Scientist: Which surface of the target, the Hypp6079 protein, does this nanobody cover?

Colleague: A largely helical stretch near the N-terminus, where hydrophobic side chains lie among charged and polar ones. The structures we discuss are computed, and so is every effect on binding; none is measured.

Scientist: The target sequence is: MSKRLHRHADCLRVLSKANPKLRKAILSSVPNDLLKSICDCSHNVLSGNIRLTPGQKRGLSRHKNTLRQLSNKKIPLSRKRRTLIQKGGFLSLLLSPIISAITSLFGGRK

The starting nanobody, numbered sequentially rather than by an antibody scheme, is: QVQLQESGGGLVQAGGSLRLSCAASGNISGIAYMGWYRQAPGKEREFVAGILRRGTLYADSVKGRFTISRDNAKNTVYLQMNSLKPEDTAVYYCAAFDEDTTNEYWGQGTQVTVSS

This is the structural model for those sequences.
């Protein structure tokens, strides 16, 4: 889990800040392992494993059905890729707390 | 604030190779991503290859044939294109993303024509 997130941290950081055009280009080309990293982020947020501010909780709650889709292992990655390309405006809300947790771990622990 | 200059396009026979260059200048300290895109006549611009601070990305159609690389001393990104096919014919554009400002920059494009 944390190895996969660290492996893709640079790409996840760009995705969290990119405008829709760049975001769609990156999402269309990334390997399945990176898509699984985004799905892991959704699972961790839905499970309460990530510290969220009240604003982050409110923002993400509006995308609850999409987050559940990404966390559902029965849904093929090809469909999840399509959903992220079409509806990826929430990615900054999803990825920012994950990236902050990764950055804090690097700054505090090895 | 960032200028991108592409070079290296041209006419080549199928099976041949070309190397594209994209030189970046200006305030480039925030650039977290540079990439190559291409647009054939009548088609939408599509992603080809990208390079992050660490890591590279490739479209499936070019994987194994194209290699993206960077020379940090020259602030230049390269696209080595091998085993070229007629369907690779397009205008190739360089793009850069600044993570601090969220600004996106594009070059003017360079024509690549692959004859059969």
């Amino acid at each position: 889990m944390s190895k996969r997130l660290h492996r893709h941290a640079d790409c996840l950081r760009v995705l969290s800040k990119a405008n829709p055009k760049l975001r769609k280009a990156i999402l269309s080309s990334v390997p399945n392992d990176l898509l699984k990293s985004i799905c892991d982020c959704s699972h961790n947020v839905l499970s309460g494993n990530i510290r969220l501010t009240p604003g982050q909780k409110r923002g993400l709650s509006r995308h609850k059905n999409t987050l559940r889709q990404l966390s559902n292992k029965k849904i093929p990655l090809s469909r999840k890729r399509r959903t992220l390309i079409q509806k990826g405006g929430f990615l900054s809300l999803l990825l920012s707390p994950i990236i902050s947790a990764i950055t804090s771990l690097f700054g505090g622990r090895k | 604030q960032v200028q991108l200059q592409e070079s290296g396009g041209g006419l080549v026979q199928a099976g041949g190779s070309l190397r594209l260059s994209c030189a970046a200048s200006g305030n480039i300290s925030g650039i977290a991503y540079m990439g190559w895109y291409r647009q054939a006549p009548g088609k939408e611009r599509e992603f080809v290859a990208g390079i992050l601070r660490r890591g590279t990305l490739y479209a499936d159609s070019v994987k194994g044939r194209f290699t993206i690389s960077r020379d940090n001393a020259k602030n230049t990104v390269y696209l080595q294109m091998n085993s070229l096919k007629p369907e690779d014919t397009a205008v190739y554009y360089c793009a850069a993303f600044d993570e601090d400002t969220t600004n996106e920059y594009w070059g003017q494009g360079t024509q690549v024509t692959v004859s059969s």

Each mutant is compared with the current lead, the best design so far. True or false: p.Arg54Gly in the binder's CDR2 strengthens binding.

Colleague: False; predicted binding gets weaker. Arg54 forms a salt bridge with the target's Asp10, and the mutant has no reliable pose. Glycine has no side chain to pair with that carboxylate, which probably explains the loss.

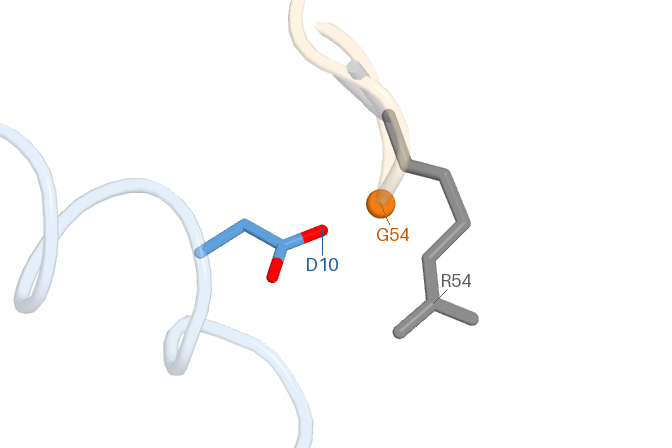
The p.Arg54Gly site beside target Asp10, with the old side chain in gray, the new residue in orange and target residues in blue. In every panel, a dashed line is a polar contact in that particular model; the description keeps to bonds found in a majority of the models.

Scientist: Gain, loss or no change from p.Leu57Phe, also in CDR2?

Colleague: A predicted loss. Leu57 rests against the target's Ile26 and Val30, whereas the mutant cannot be placed with confidence. Phenylalanine is hydrophobic too, so its larger, rigid ring may be the trouble.

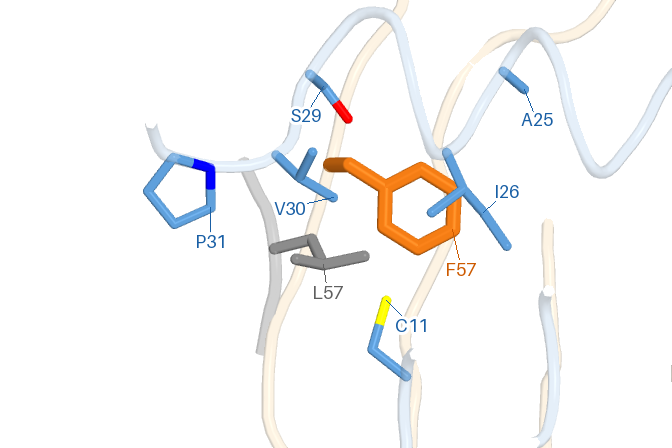
The p.Leu57Phe substitution near target Cys11, Ile26, Val30 and Pro31.

Scientist: Does p.Tyr33Ile in CDR1 favour binding or disfavour it?

Colleague: It favours it in the predictions, and this mutant becomes the current lead. Tyr33 lies against the target's Leu22. Isoleucine only grazes Leu22 and nearby Val14, and the binder's Leu52 loses its contact with Val14. A compact aliphatic side chain may suit this hydrophobic patch, but the contacts alone don't explain the gain.

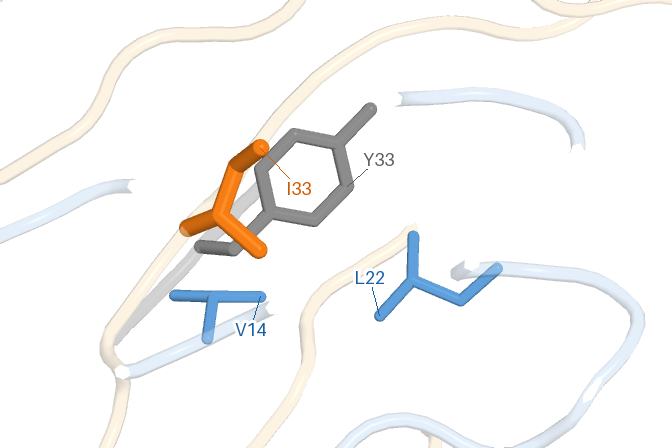
The p.Tyr33Ile substitution with target Val14 and Leu22.

Scientist: After p.Gly30Glu in CDR1, does binding go down?

Colleague: Yes, predicted binding falls sharply. Gly30 has no steady contact with the target, yet glutamate leaves the complex without a dependable pose. No lost contact accounts for that; perhaps the loop needs a backbone shape that glycine adopts easily.

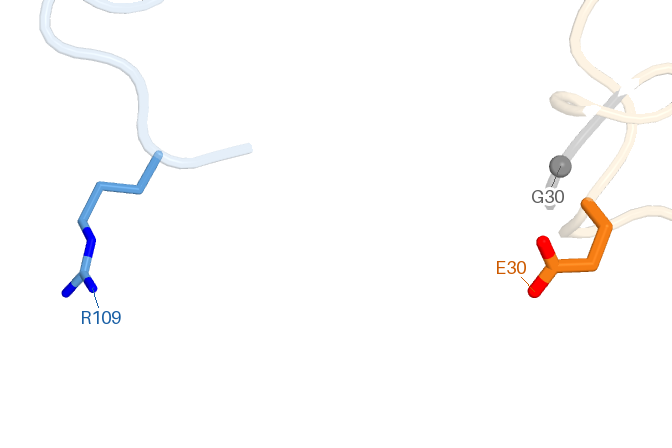
The p.Gly30Glu substitution with target Arg109.

Scientist: Does p.Arg54Phe improve binding?

Colleague: No, it makes modelled binding much worse. In the current lead, Arg54 lies against the target's Asp10, forms the salt bridge and hydrogen-bonds to it through the backbone. The mutant's placement is uncertain. Phenylalanine offers bulk but no charge, which suggests that filling the space is not enough.

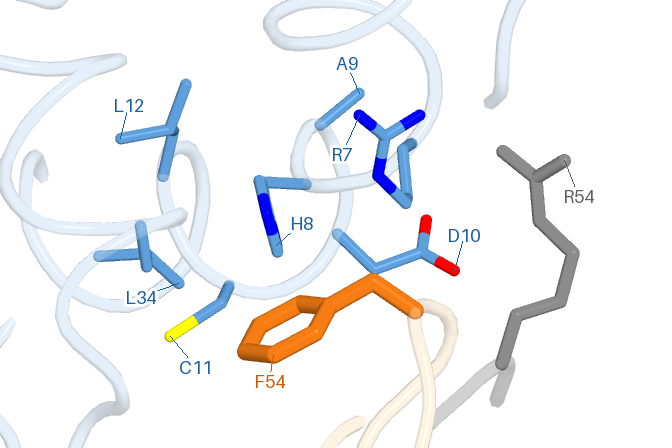
The p.Arg54Phe mutant laid onto the earlier design's pose, near target Ala9, Asp10 and Cys11.

Scientist: Would you expect p.Arg54Gly to help the binder engage the target now that Ile33 is present?

Colleague: No, it should hinder engagement severely. Arginine's hold on the target's Asp10 gives way to no convincing arrangement. Glycine removes the charge and loosens the backbone, and Ile33 apparently cannot compensate.

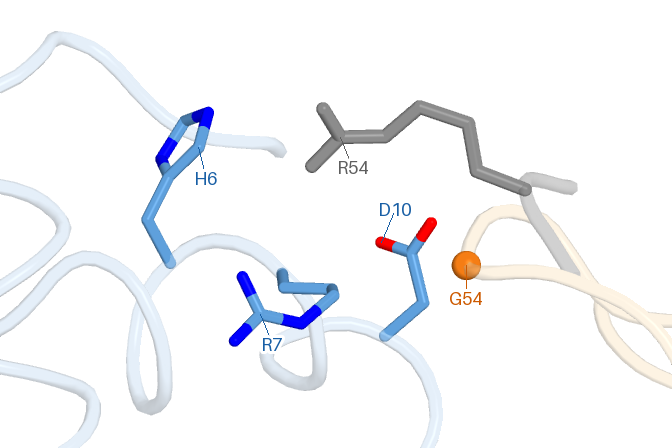
The p.Arg54Gly mutant laid onto the earlier design's pose, with target His6, Arg7 and Asp10.

Scientist: True or false: p.Leu57Phe strengthens binding in the Ile33 background.

Colleague: False; computed binding weakens. Here the ring does find a place, touching the target's Ser29 and Val30 where leucine touches Ile26 and Val30. The binder's Arg53 also gains a salt bridge to target Asp10. Trading hydrophobic Ile26 for polar Ser29 may cost more than that bridge returns.

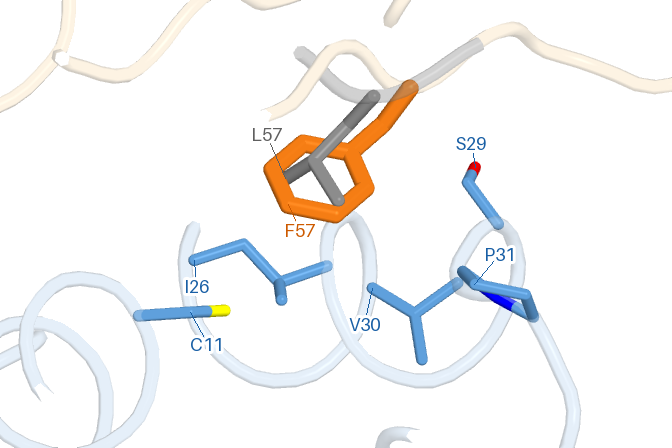
The p.Leu57Phe substitution with target Ile26, Ser29 and Val30.

Scientist: Gain, loss or no change from p.Arg54Tyr?

Colleague: A large predicted loss, with no trustworthy pose. Tyrosine's hydroxyl could in principle hydrogen-bond to the target's Asp10, but a neutral donor on a stiff ring seems a poor replacement for arginine's salt bridge.

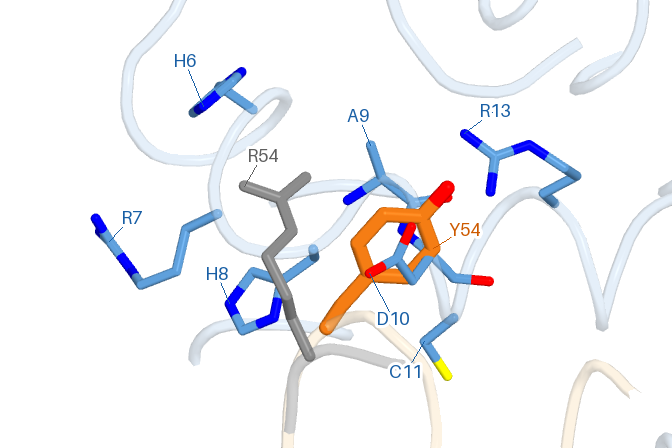
The p.Arg54Tyr mutant laid onto the earlier design's pose, near target Ala9, Asp10 and Arg13.

Scientist: Does p.Glu104Leu in CDR3 favour binding or disfavour it?

Colleague: It strongly disfavours it in the model. Glu104 hydrogen-bonds to Asn19, in a loop of the target, while leucine makes no lasting contact. A hydrocarbon side chain cannot hydrogen-bond to asparagine's amide, which is the likely cause.

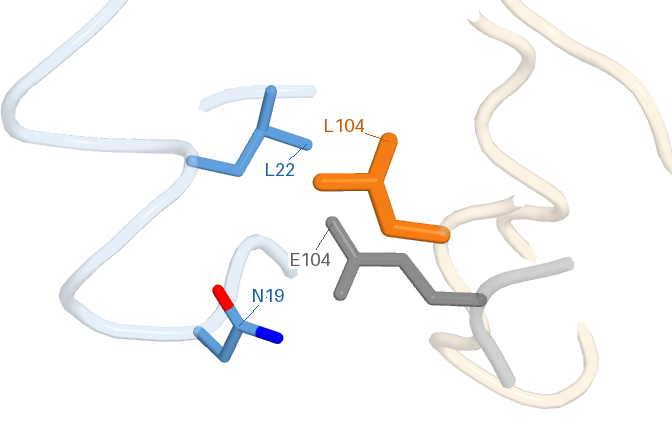
The p.Glu104Leu substitution with target Asn19 and Leu22.

Scientist: Is binding lower after p.Glu104Pro?

Colleague: Yes, it is predicted to be far lower, and the binder's position becomes unclear. Proline has no polar side chain to replace glutamate's bond to the target's Asn19, and its ring may also distort CDR3.

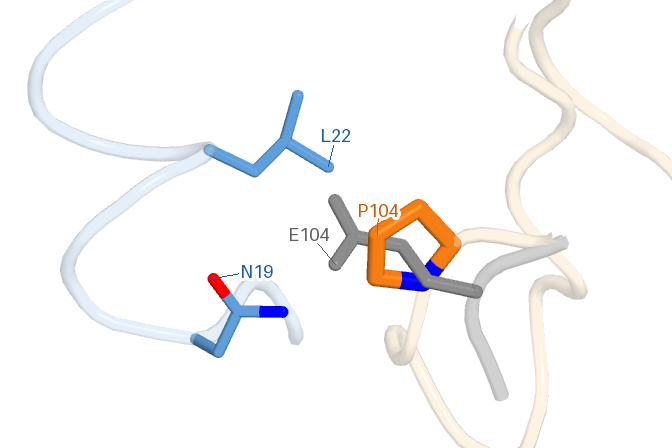
The p.Glu104Pro mutant laid onto the earlier design's pose, with target Asn19 and Leu22.

Scientist: Does p.Asp100Trp, also in CDR3, improve binding?

Colleague: No, expected binding is much worse. Asp100 makes no consistent target contact, and the tryptophan mutant has no well-defined pose, so the contacts offer no explanation. A large ring might upset the loop, or the negative charge might be useful against this lysine- and arginine-rich target.

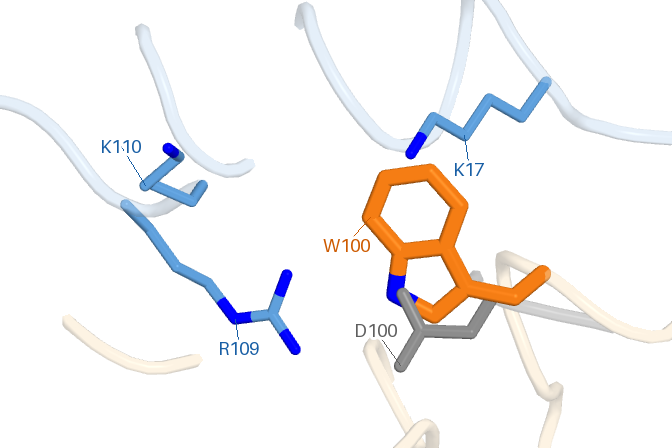
The p.Asp100Trp mutant laid onto the earlier design's pose, with target Lys17, Arg109 and Lys110.

Scientist: Would you expect p.Leu52Gln in CDR2 to help engagement?

Colleague: No, it should hinder it greatly. In the current lead, Leu52 nestles against the target's Asp10 and Cys11; with glutamine, no credible complex emerges. Burying a polar amide is costly unless it finds hydrogen-bond partners, so this spot probably prefers a hydrophobic side chain.

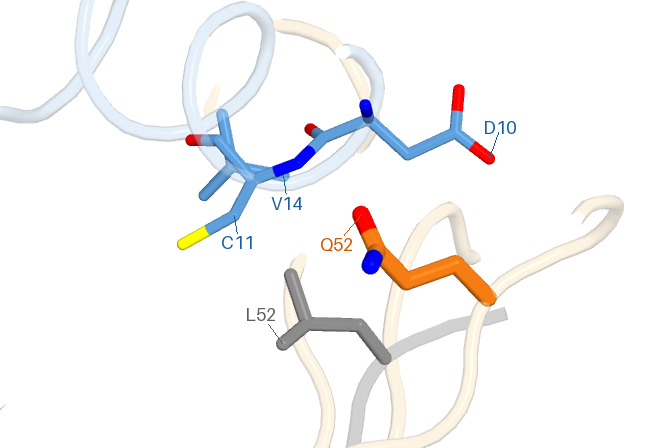
The p.Leu52Gln substitution with target Asp10, Cys11 and Val14.

Scientist: True or false: p.Tyr58Gln in CDR2 strengthens binding.

Colleague: True, predicted binding improves, and Gln58 joins Ile33 in the current lead. Tyrosine just brushes the target's Ser29, and glutamine just brushes its Pro31. Such faint contacts don't explain the result, though a smaller, flexible polar residue may sit more comfortably at the interface's edge.

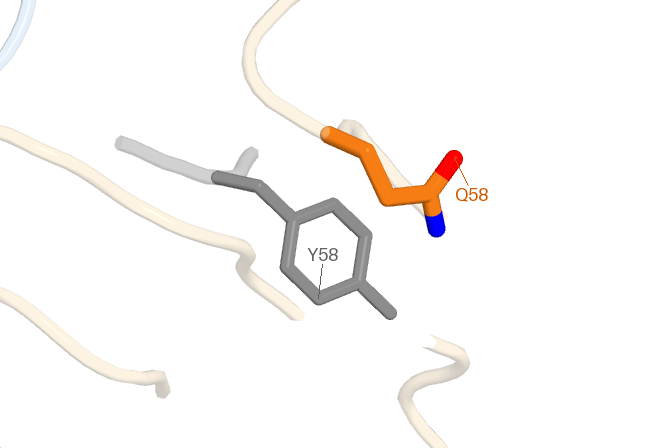
The p.Tyr58Gln substitution, with no target residue close enough to be drawn.

Scientist: Gain, loss or no change from p.Glu104Ser?

Colleague: A predicted gain, so Ser104 is carried forward too. Serine keeps the hydrogen bond to the target's Asn19, which suggests that this position needs a polar group but not a charge. Elsewhere, the binder's Arg53 is no longer close to the like-charged target Arg109, while the binder's Glu99 loses its packing and salt bridge with that arginine. Those shifts pull in opposite directions, so the source of the gain is uncertain.

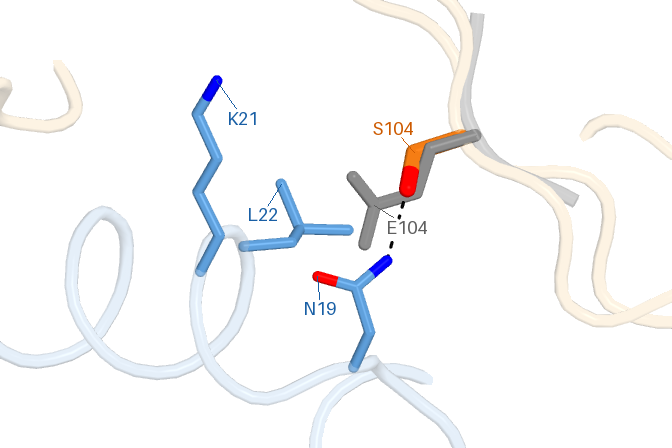
The p.Glu104Ser substitution with target Asn19, Lys21 and Leu22.

Scientist: Does p.Ser104Leu favour binding or disfavour it?

Colleague: It heavily disfavours modelled binding. Serine's hydroxyl bonds to the target's Asn19, whereas the leucine mutant settles into no clear pose. Glutamate and serine both make that bond and the leucine and proline side chains cannot, so hydrogen bonding looks like the common thread.

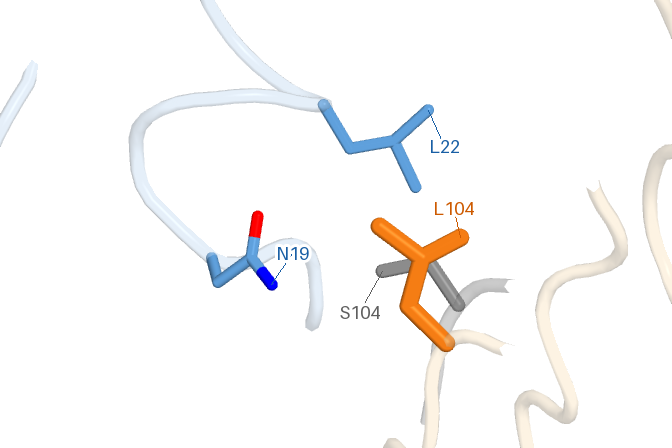
The p.Ser104Leu substitution with target Asn19 and Leu22.

Scientist: With Gln58 and Ser104 in place, does p.Arg54Phe reduce binding?

Colleague: Yes, drastically, by prediction. Arg54 still grips the target's Asp10, but now also lies near its Arg109, a potential repulsion. Phenylalanine would relieve that, yet yields no reliable complex. The attraction to Asp10 seems to matter more.

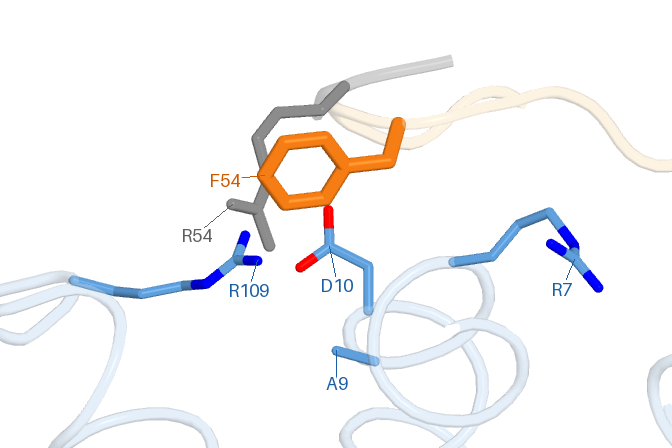
The p.Arg54Phe substitution with target Arg7, Ala9, Asp10 and Arg109.

Scientist: Does p.Arg54Tyr improve binding in this background?

Colleague: No, computed binding is far worse, and the docking is ambiguous. Adding a hydroxyl to the ring again appears unable to replace arginine's charge pairing with the target's Asp10.

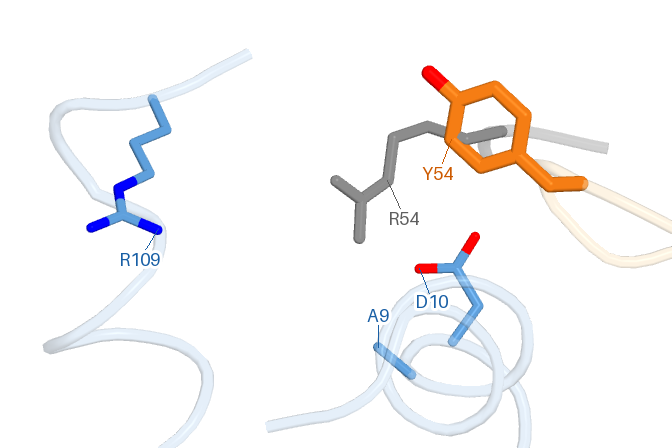
The p.Arg54Tyr substitution with target Ala9, Asp10 and Arg109.

Scientist: Would you expect p.Arg54Gly to help the current lead engage the target?

Colleague: No, it should hinder engagement badly, and no secure pose replaces the one with Arg54 on the target's Asp10. Since tiny glycine and both bulky aromatics all fare poorly, the missing positive charge is a likelier explanation than size.

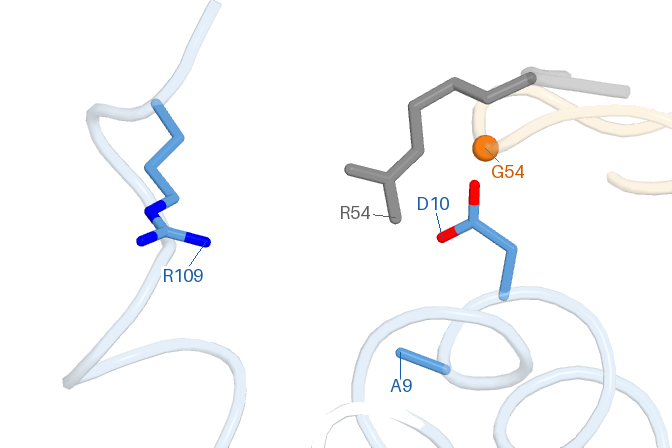
The p.Arg54Gly substitution with target Ala9, Asp10 and Arg109.

Scientist: Which design is best overall?

Colleague: The one carrying p.Tyr33Ile, p.Tyr58Gln and p.Glu104Ser. Its predicted binding is far better than the starting nanobody's, and its interface is modelled with confidence. Its sequence is: QVQLQESGGGLVQAGGSLRLSCAASGNISGIAIMGWYRQAPGKEREFVAGILRRGTLQADSVKGRFTISRDNAKNTVYLQMNSLKPEDTAVYYCAAFDEDTTNSYWGQGTQVTVSS

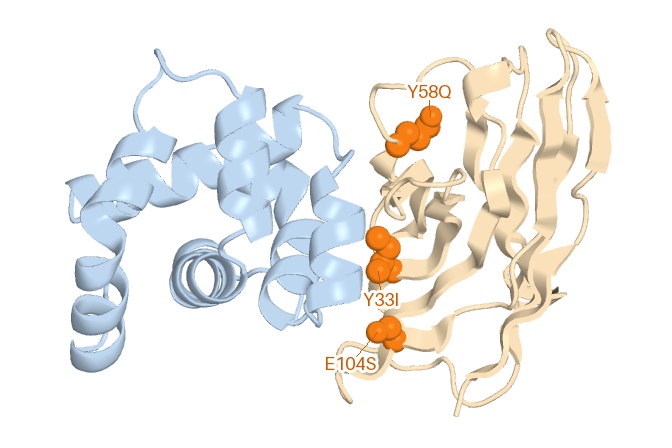
The whole final complex, with the target in pale blue, the binder in pale orange and the side chains that differ from the start as orange spheres.

Scientist: So what does this target want from a binder?

Colleague: The predictions favour hydrophobic packing flanked by specific polar contacts. In the CDRs, the binder's Ile33 meets target Val14, and Phe97 covers Val14, Lys17, Ala18 and Leu22. Binder Leu52 sits on target Asp10 and Cys11, and Leu57 now lies against Cys11, Pro31 and Leu34.

The framework takes part too: the binder's Tyr37, Phe47 and Trp106 together cover target Lys21, Leu22, Ala25, Ile26 and Val30. Binder Glu44 and Glu99 form salt bridges with target Lys24 and Lys17, respectively. The framework residues, Phe97 and Glu99 are never varied, so their roles rest on the modelled structure alone.

On the binder, the predictions favour arginine at 54 to pair with target Asp10, a small hydrogen-bonding residue such as serine at 104 for target Asn19, aliphatic side chains at 33, 52 and 57, and glutamine over tyrosine at 58. They argue against glycine or aromatics at 54, leucine or proline at 104, glutamine at 52 and phenylalanine at 57. They also warn against glutamate at 30 and tryptophan at 100, even though the original residues there have no steady contact with the target.